# A nanobody against a DUF7832 domain

The starting design is a 112-residue nanobody set against a DUF7832 domain-containing protein from Methylococcaceae.

Target: MSYDQGYWHTDECSKQGLPEENAATHIAVYVLWCIKRNFLSDEMEQLDPEALRQVRGGQLSAAQYFENSMDWKFGEWCLNDAGNQFTLAYYDNYLADIYQYFPSIVYGKWSELDANSVTEFLDSKYLDFTQGKFRKKKPWWRFW

Starting design: EVQLVESGGGLVQAGGSLRLSCVASGIDIELSPIAWYRQPPGNERDWVATILGGLTDYADSVKGRFTVSRDNAKNTLYLQMNSLEPEDTATYYCWDHDHEIWGQGTLVTVSS

The predicted pose of the binder on its target:
Amino acid sequence: MSYDQGYWHTDECSKQGLPEENAATHIAVYVLWCIKRNFLSDEMEQLDPEALRQVRGGQLSAAQYFENSMDWKFGEWCLNDAGNQFTLAYYDNYLADIYQYFPSIVYGKWSELDANSVTEFLDSKYLDFTQGKFRKKKPWWRFW
Amino acid sequence: EVQLVESGGGLVQAGGSLRLSCVASGIDIELSPIAWYRQPPGNERDWVATILGGLTDYADSVKGRFTVSRDNAKNTLYLQMNSLEPEDTATYYCWDHDHEIWGQGTLVTVSS
């Protein structure tokens, strides 16, 4: 099951007059956070280990990794059990949260965003999740 | 092998202080939410505090009295307990959320 794909957003991104590669920026930021928290599945760790090493070392952007190594597709097969438990519970809320608190990453240019602010925000949400503190929101992505 | 080992429990008078340690092996505690729980005699385990990265969170009953911290070089989690009350008497456990692993526990007894 896919959580998100860059391909799902290209039409709306283009209608706003933005470059198509910006369609996946919010997904790539989430993927970066998963990499930082060691949430990738064993299968994903083995898929393109040199590219992943370069992301961790800062030589390759998560946007390039998501496009080139993950084929712009983010789904359950990408994550281990801890990653999936959180993502299944939170990802619909993530889409609402980026619109509200980080609108610049919605179709934003990767080189211009403050990814660390978003990954720190995601840490805060993960901490809340471990305490049972959040509720499933109404799926707002239907208006995206 | 993945293991968490608590230490530092003991008998302390009300109003006193105690510092617990949780030493991790086989895992990197910086990457996962690590928590302190406590189990009072005859009761269920209660959440006390959690740390993830630079973020901390505490149960209302311990806010202002307990402080959780981490030493990444020693792969060790600490719980500093101040202004202890008899109600803080419990076996204290550390827990790694992502690996779902408990320590063996360390007993804290607070006497009047």
């Amino acid at each position: 099951m896919s959580y998100d794909q860059g391909y799902w957003h290209t039409d709306e991104c283009s209608k706003q007059g933005l470059p198509e590669e910006n369609a996946a920026t919010h997904i790539a930021v989430y993927v970066l956070w998963c990499i930082k928290r060691n949430f990738l599945s064993d299968e994903m760790e083995q898929l393109d280990p040199e590219a992943l090493r370069q992301v961790r070392g800062g030589q390759l952007s998560a946007a390039q990794y998501f496009e080139n190594s993950m084929d712009w597709k983010f789904g359950e097969w990408c994550l281990n059990d801890a990653g999936n438990q959180f993502t299944l519970a939170y990802y619909d809320n993530y889409l609402a949260d980026i619109y509200q608190y980080f609108p610049s990453i919605v179709y934003g240019k990767w080189s211009e965003l403050d990814a660390n602010s978003v990954t720190e925000f995601l840490d805060s949400k993960y901490l809340d999740f471990t305490q049972g503190k959040f509720r499933k929101k109404k799926p707002w992505w239907r208006f995206w | 092998e993945v293991q968490l080992v608590e230490s530092g429990g003991g008998l302390v008078q009300a109003g006193g202080s105690l510092r617990l340690s949780c030493v991790a092996s086989g895992i990197d505690i910086e990457l996962s939410p690590i928590a302190w729980y406590r189990q009072p005699p005859g009761n269920e385990r209660d959440w006390v505090a959690t740390i993830l990265g630079g973020l901390t969170d505490y149960a209302d009953s311990v806010k202002g009295r307990f402080t959780v911290s981490r030493d990444n070089a020693k792969n060790t989690l600490y719980l500093q307990m101040n202004s202890l009350e008899p109600e803080d008497t419990a076996t204290y456990y550390c827990w790694d959320h992502d690996h779902e692993i408990w320590g063996q526990g360390t007993l804290v007894t607070v006497s009047s």

Numbering is sequential along each chain, with no antibody scheme. The nanobody sits mainly on the target helix spanning D123 to Q131. CDR2 and framework residue W47 lie along this helix, CDR1 reaches from it to the target's R37, and CDR3 hydrogen-bonds to the target's Y126. The binder's D57 forms a salt bridge with the target's K133.

All structures and effects on binding here are computed by a model, not measured. Each design adds swaps to the reference, the best binder so far.

## Along the main helix

What does P33A do in CDR1?

Result: Predicted affinity rises, and this design becomes the reference. Proline packs against the target's Y126 and T130, whereas alanine only grazes them, and the binder's E30 loses a backbone hydrogen bond to the target's R37. These contacts do not explain the gain, though alanine may let the backbone relax.

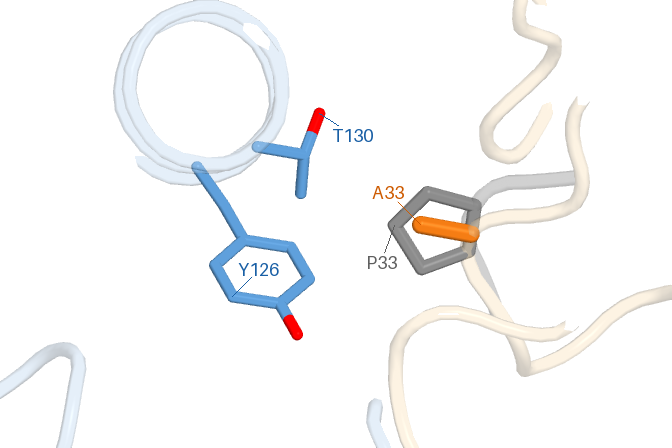
P33A beside target Y126 and T130, with the old side chain gray, the new one orange and target residues blue. Only one of the repeated predictions is pictured each time, with dashes for its possible hydrogen bonds; some don't hold up in repeat predictions, and the text doesn't count them.

How does H97E in CDR3 fare?

Result: Predicted binding is sharply reduced. Histidine hydrogen-bonds to the target's Y126 and rests against T130, but with glutamate the model cannot place the binder reliably. A charged, flexible side chain probably cannot replace a ring that both packs and bonds.

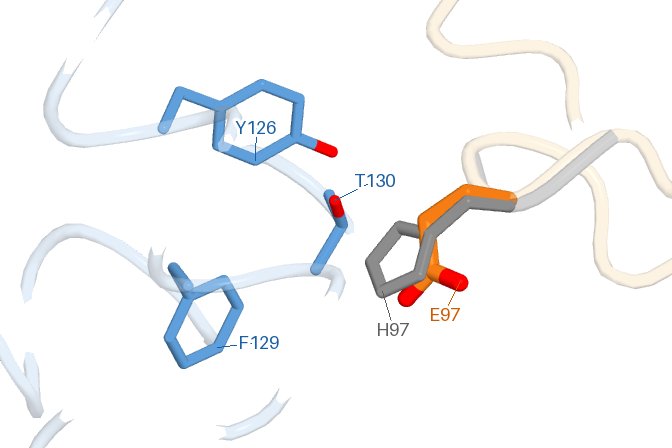
H97E laid onto the earlier pose, near target Y126, F129 and T130.

What about H97N, with E30D in CDR1?

Result: The design is less likely to bind, by the model, and its pose is uncertain. E30 only brushes the target's R37, so losing histidine's hold on Y126 and T130 seems the likelier cause. Asparagine can hydrogen-bond but has no ring. The two effects cannot be separated.

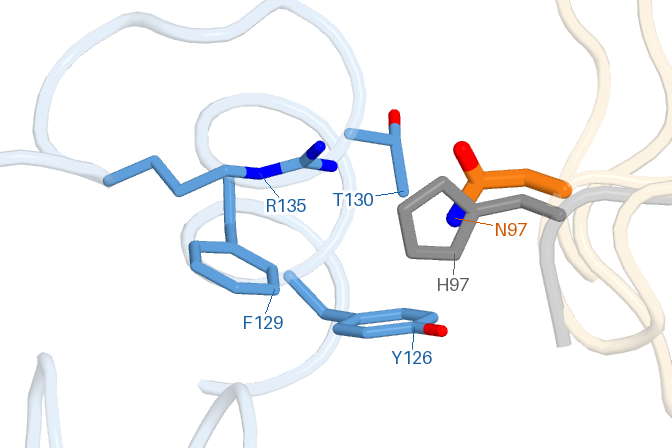
H97N near target Y126, F129, T130 and R135.

What follows from L55Q in CDR2 and D98W in CDR3?

Result: Predicted affinity falls steeply, with no dependable pose. L55 lies against the target's D123 and S124, while D98 packs against and hydrogen-bonds to Y126. Either glutamine's polarity or tryptophan's bulk could disturb that fit.

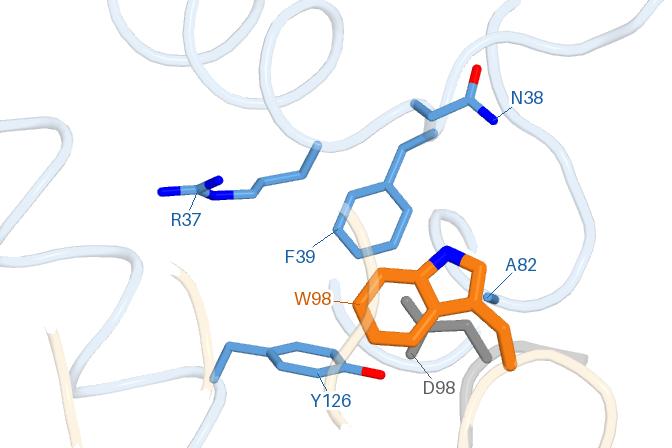
D98W near target R37, N38, F39, A82 and Y126.

## The R37–N38 edge and its surroundings

How does the binder respond to L31V in CDR1 and G54S in CDR2?

Result: It is expected to be a stronger binder, and both swaps carry forward. L31 makes a backbone hydrogen bond to the target's R37 and packs against N38. The shorter valine packs against both, without that bond. Position 54 has no lasting target contact either way, so snugger packing at 31 is plausible, though serine could help shape its loop.

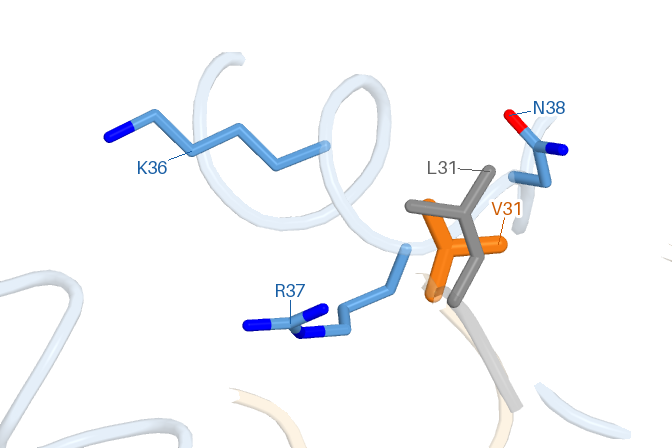
L31V beside target K36, R37 and N38.

What do two methionines, L52M in CDR2 and H97M, do?

Result: The design is far less likely to bind, by the model, which finds no convincing placement. L52 nestles among the target's R37, D123, Y126 and L127, and H97 here touches F129 as well as Y126 and T130. Methionine lacks both leucine's branching and histidine's hydrogen-bonding ring, and either loss may matter.

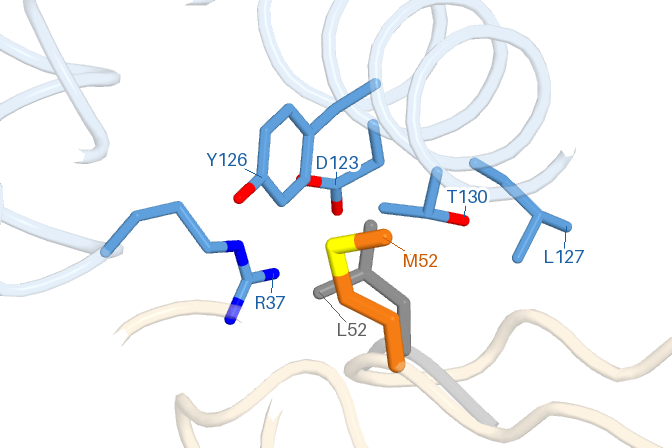
L52M laid onto the earlier pose, among target R37, D123, Y126, L127 and T130.

What happens with V31D?

Result: Predicted affinity drops sharply, and the pose becomes unreliable. Although the target's R37 might seem to invite an acid, valine's packing against R37 and N38 suggests that this spot prefers a nonpolar surface.

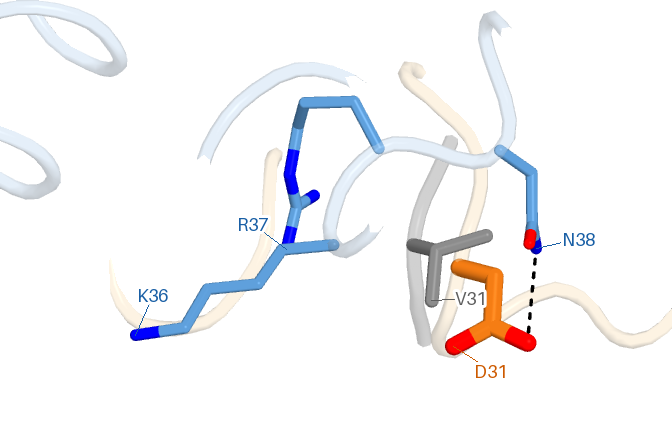
V31D near target K36, R37 and N38.

And D98Y on its own?

Result: This swap is expected to reduce affinity greatly. Tyrosine hydrogen-bonds to the target's N80 and the backbone of N38, and packs against F39, N80 and A82. However, both CDR3 hydrogen bonds to the target's Y126 disappear, as does H97's contact with F129. The new contacts apparently cannot make up for that grip.

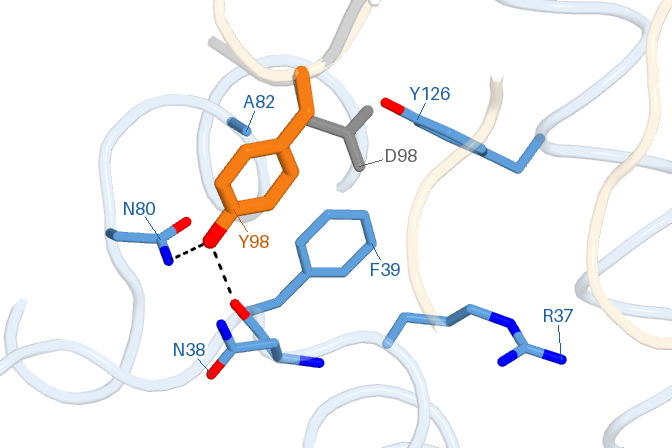
D98Y among target R37, N38, F39, N80, A82 and Y126.

## The Y126–L127 patch and the CDR3 rim

What comes of I34M in CDR1 with L52V?

Result: Predicted binding is improved, making this the reference. Valine gives up leucine's contact with the target's R37 but keeps D123, Y126 and L127, and the binder's D57 now also packs against L127. A shorter side chain may seat CDR2 better. Position 34 makes no consistent target contact, but could contribute from within the fold.

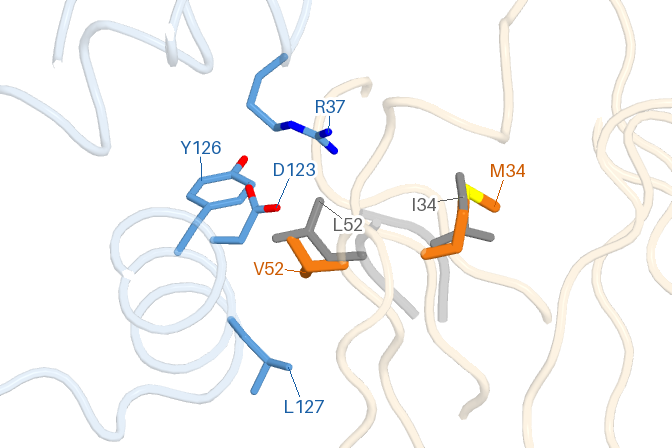
L52V and I34M, with target R37, D123, Y126 and L127.

How do V52A and the CDR3 swap E100D fare?

Result: A much weaker binder is expected, with no trustworthy pose. Alanine may be too small to fill valine's place against the target's D123, Y126 and L127. E100 only skims the target's Q85, though its swap cannot be ruled out as a cause.

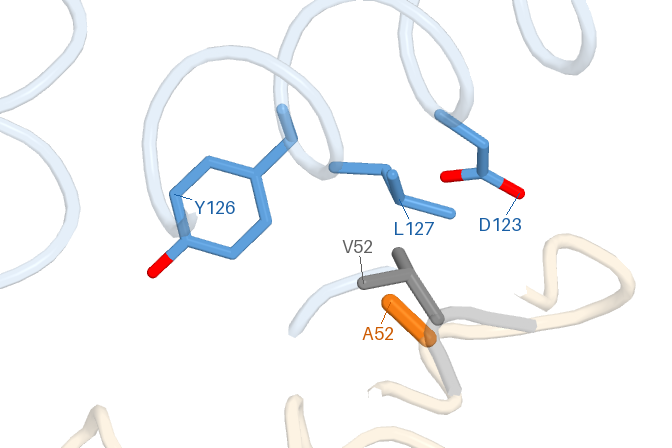
V52A laid onto the earlier pose, beside target D123, Y126 and L127.

What is the effect of A33T?

Result: Predicted affinity falls a long way. Both residues pack against the target's Y126 in this background, and the binder's D98 even gains contact with the target's A82. The contacts leave the loss unexplained, but the site may be too tight for anything larger than alanine.

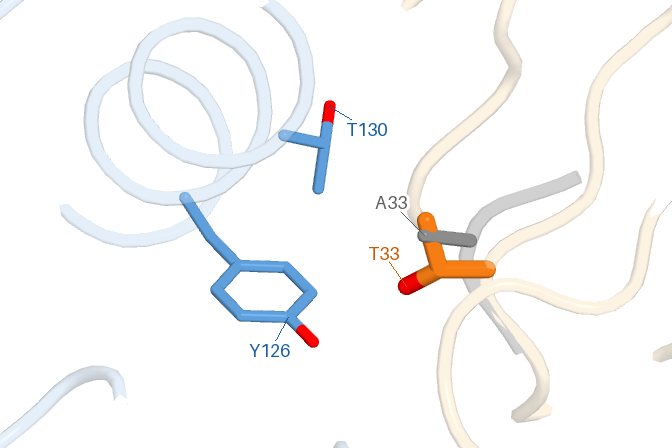
A33T beside target Y126 and T130.

What does H97L do?

Result: Predicted binding is greatly reduced, and the model settles on no pose. Leucine might pack against the target's T130 but cannot supply histidine's hydrogen bond to Y126. Together with the other replacements, this suggests that both ring shape and polarity matter.

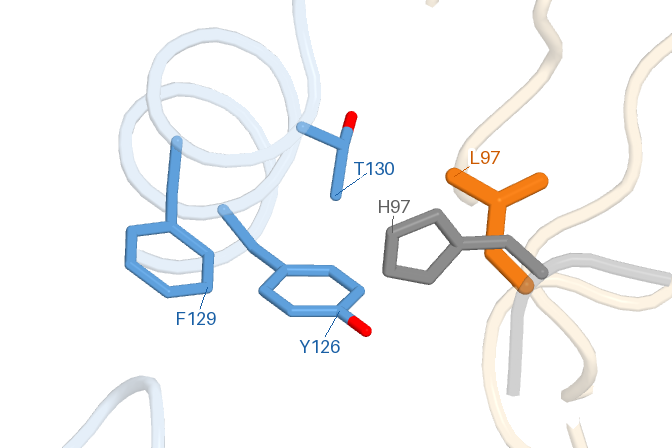
H97L near target Y126, F129 and T130.

What about reversing a charge with E100K?

Result: The swap is expected to enhance affinity and joins the reference. Both side chains make only glancing contact with the target's Q85, so no new contact accounts for it. Longer-range attraction to this acid-rich target is one possibility.

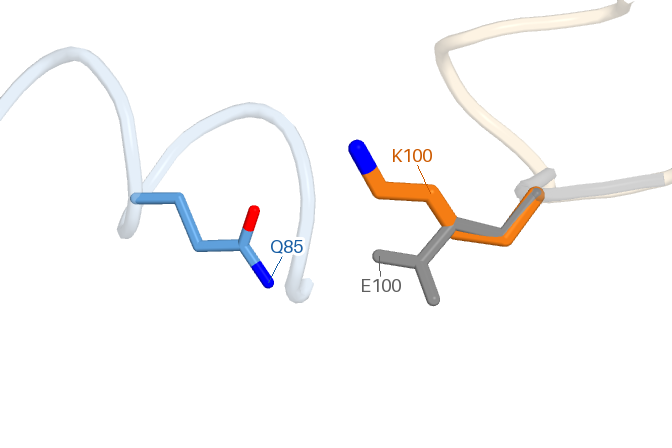
E100K near target Q85.

How do A33P and D98E work together?

Result: Predicted affinity plunges, leaving the pose in doubt. A33 and D98 both touch the target's Y126. Proline already ranks below alanine in the starting background, and glutamate's extra carbon may misplace the hydrogen bond. Their shares of the loss are unknown.

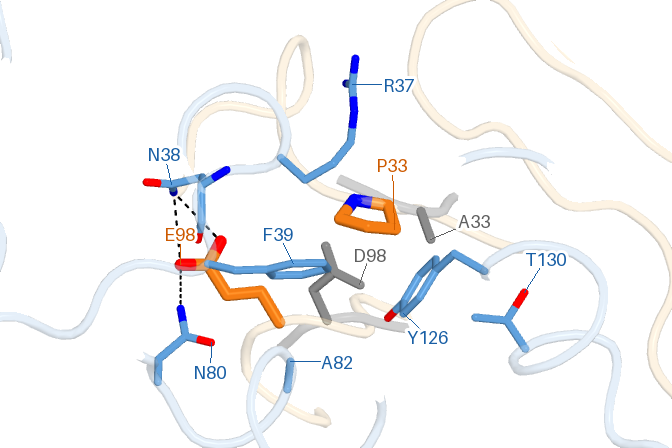
D98E and A33P near target R37, N38, F39, N80, A82, Y126 and T130.

## CDR2 and its neighbors

What do L55T and T56A do in CDR2?

Result: The design is expected to be a weaker binder. T55 keeps leucine's contact with the target's S124 but loses D123, while position 56 hardly reaches L127 either way. The binder's D57 also comes close to the target's D128. Thinner packing and repulsion between these acids could both contribute.

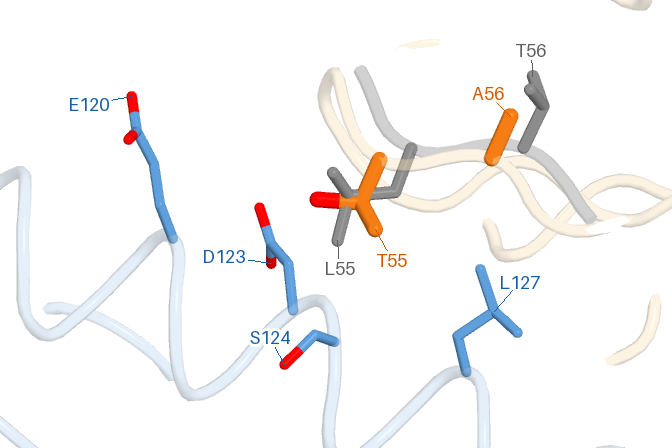
L55T and T56A beside target E120, D123, S124 and L127.

How about T50S with G53I, also in CDR2?

Result: Predicted binding is reduced. T50's hydrogen bond to the target's Q131 is gone, and serine only grazes L127 and Q131. Isoleucine packs against the target's R37, which glycine scarcely reaches, but the binder's D57 loses its packing on L127. Either swap might loosen CDR2's seat.

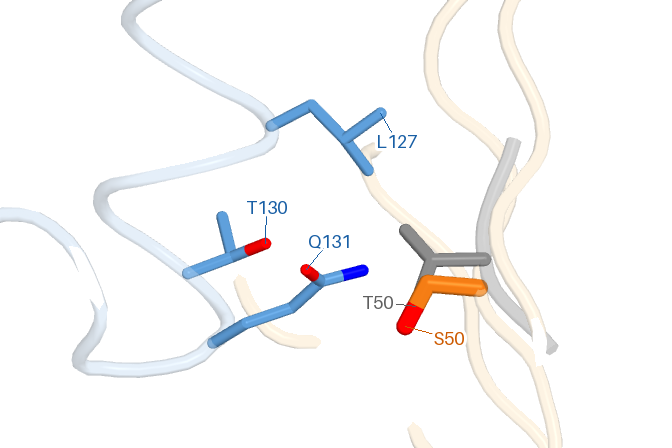
T50S near target L127, T130 and Q131.

What happens with two tyrosines, A33Y and D57Y?

Result: Binding is far less likely, by the model, and no reliable pose emerges. Y33 may crowd the target's Y126, while Y57 cannot keep aspartate's salt bridge to K133 and may disturb its packing on L127. Either could be enough.

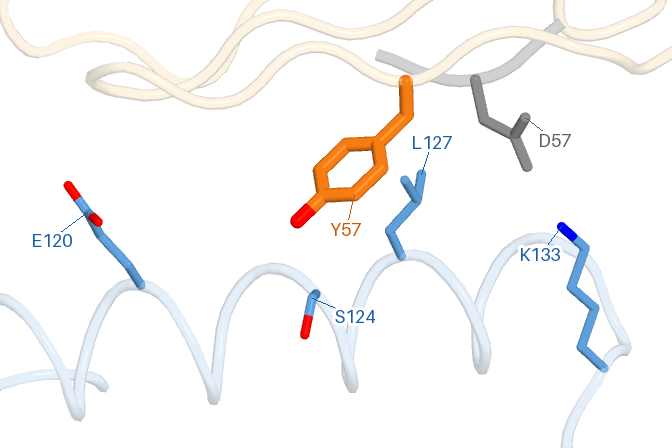
D57Y near target E120, S124, L127 and K133.

What follows from V31P and G53A?

Result: Predicted affinity rises, and both swaps are kept. Like valine in this reference, proline packs against the target's R37 and N38 and makes a backbone hydrogen bond to R37. Alanine, like glycine, just brushes R37 and D123. The only new feature is an unfavorable approach of the binder's R70 to the target's R37, so contacts do not explain the gain. Both swaps may stiffen their loops in a useful shape.

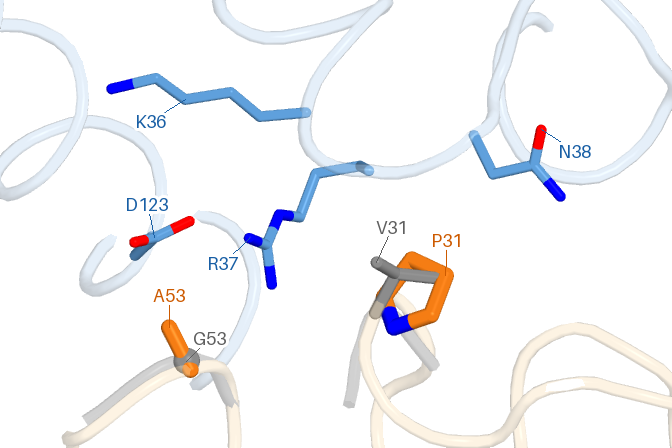
V31P and G53A beside target K36, R37, N38 and D123.

## The whole interface

That design is the best overall, with a confidently modelled interface and far stronger predicted binding than the start. It carries L31P, P33A, I34M, L52V, G53A, G54S and E100K.

Final design: EVQLVESGGGLVQAGGSLRLSCVASGIDIEPSAMAWYRQPPGNERDWVATIVASLTDYADSVKGRFTVSRDNAKNTLYLQMNSLEPEDTATYYCWDHDHKIWGQGTLVTVSS

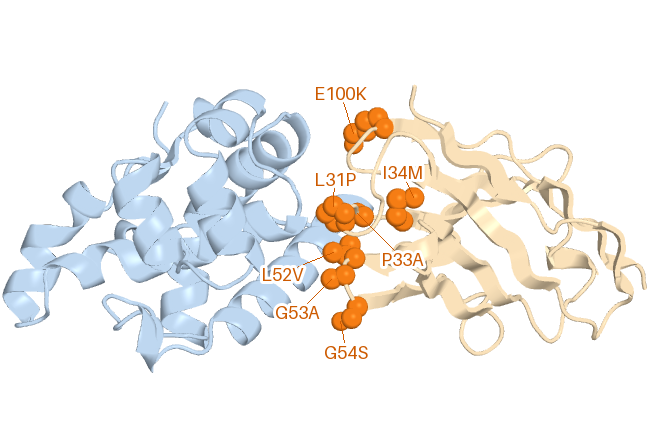
The final complex, with the target pale blue, the binder pale orange and side chains that differ from the start as orange spheres.

The predictions favor a binder built around the target's Y126, with histidine at binder position 97 and aspartate at 98 hydrogen-bonding to it and a small alanine at 33 beside it. They favor compact nonpolar side chains at 31, against the target's R37 and N38, and at 52, against D123, Y126 and L127. Proline and valine fill these roles, although each arrives with a second swap. The binder's W47, T50, L55 and D57 complete the contact along the helix and out to the target's K133, and lysine is preferred to glutamate at 100.

The model disfavors replacing H97, enlarging 33 or 98, and putting an acid at 31. Paired swaps also caution against trimming 50 or 55, shrinking 52 to alanine, or losing the D57 salt bridge. Extra contacts are not expected to help when they cost the hydrogen bonds to the target's Y126.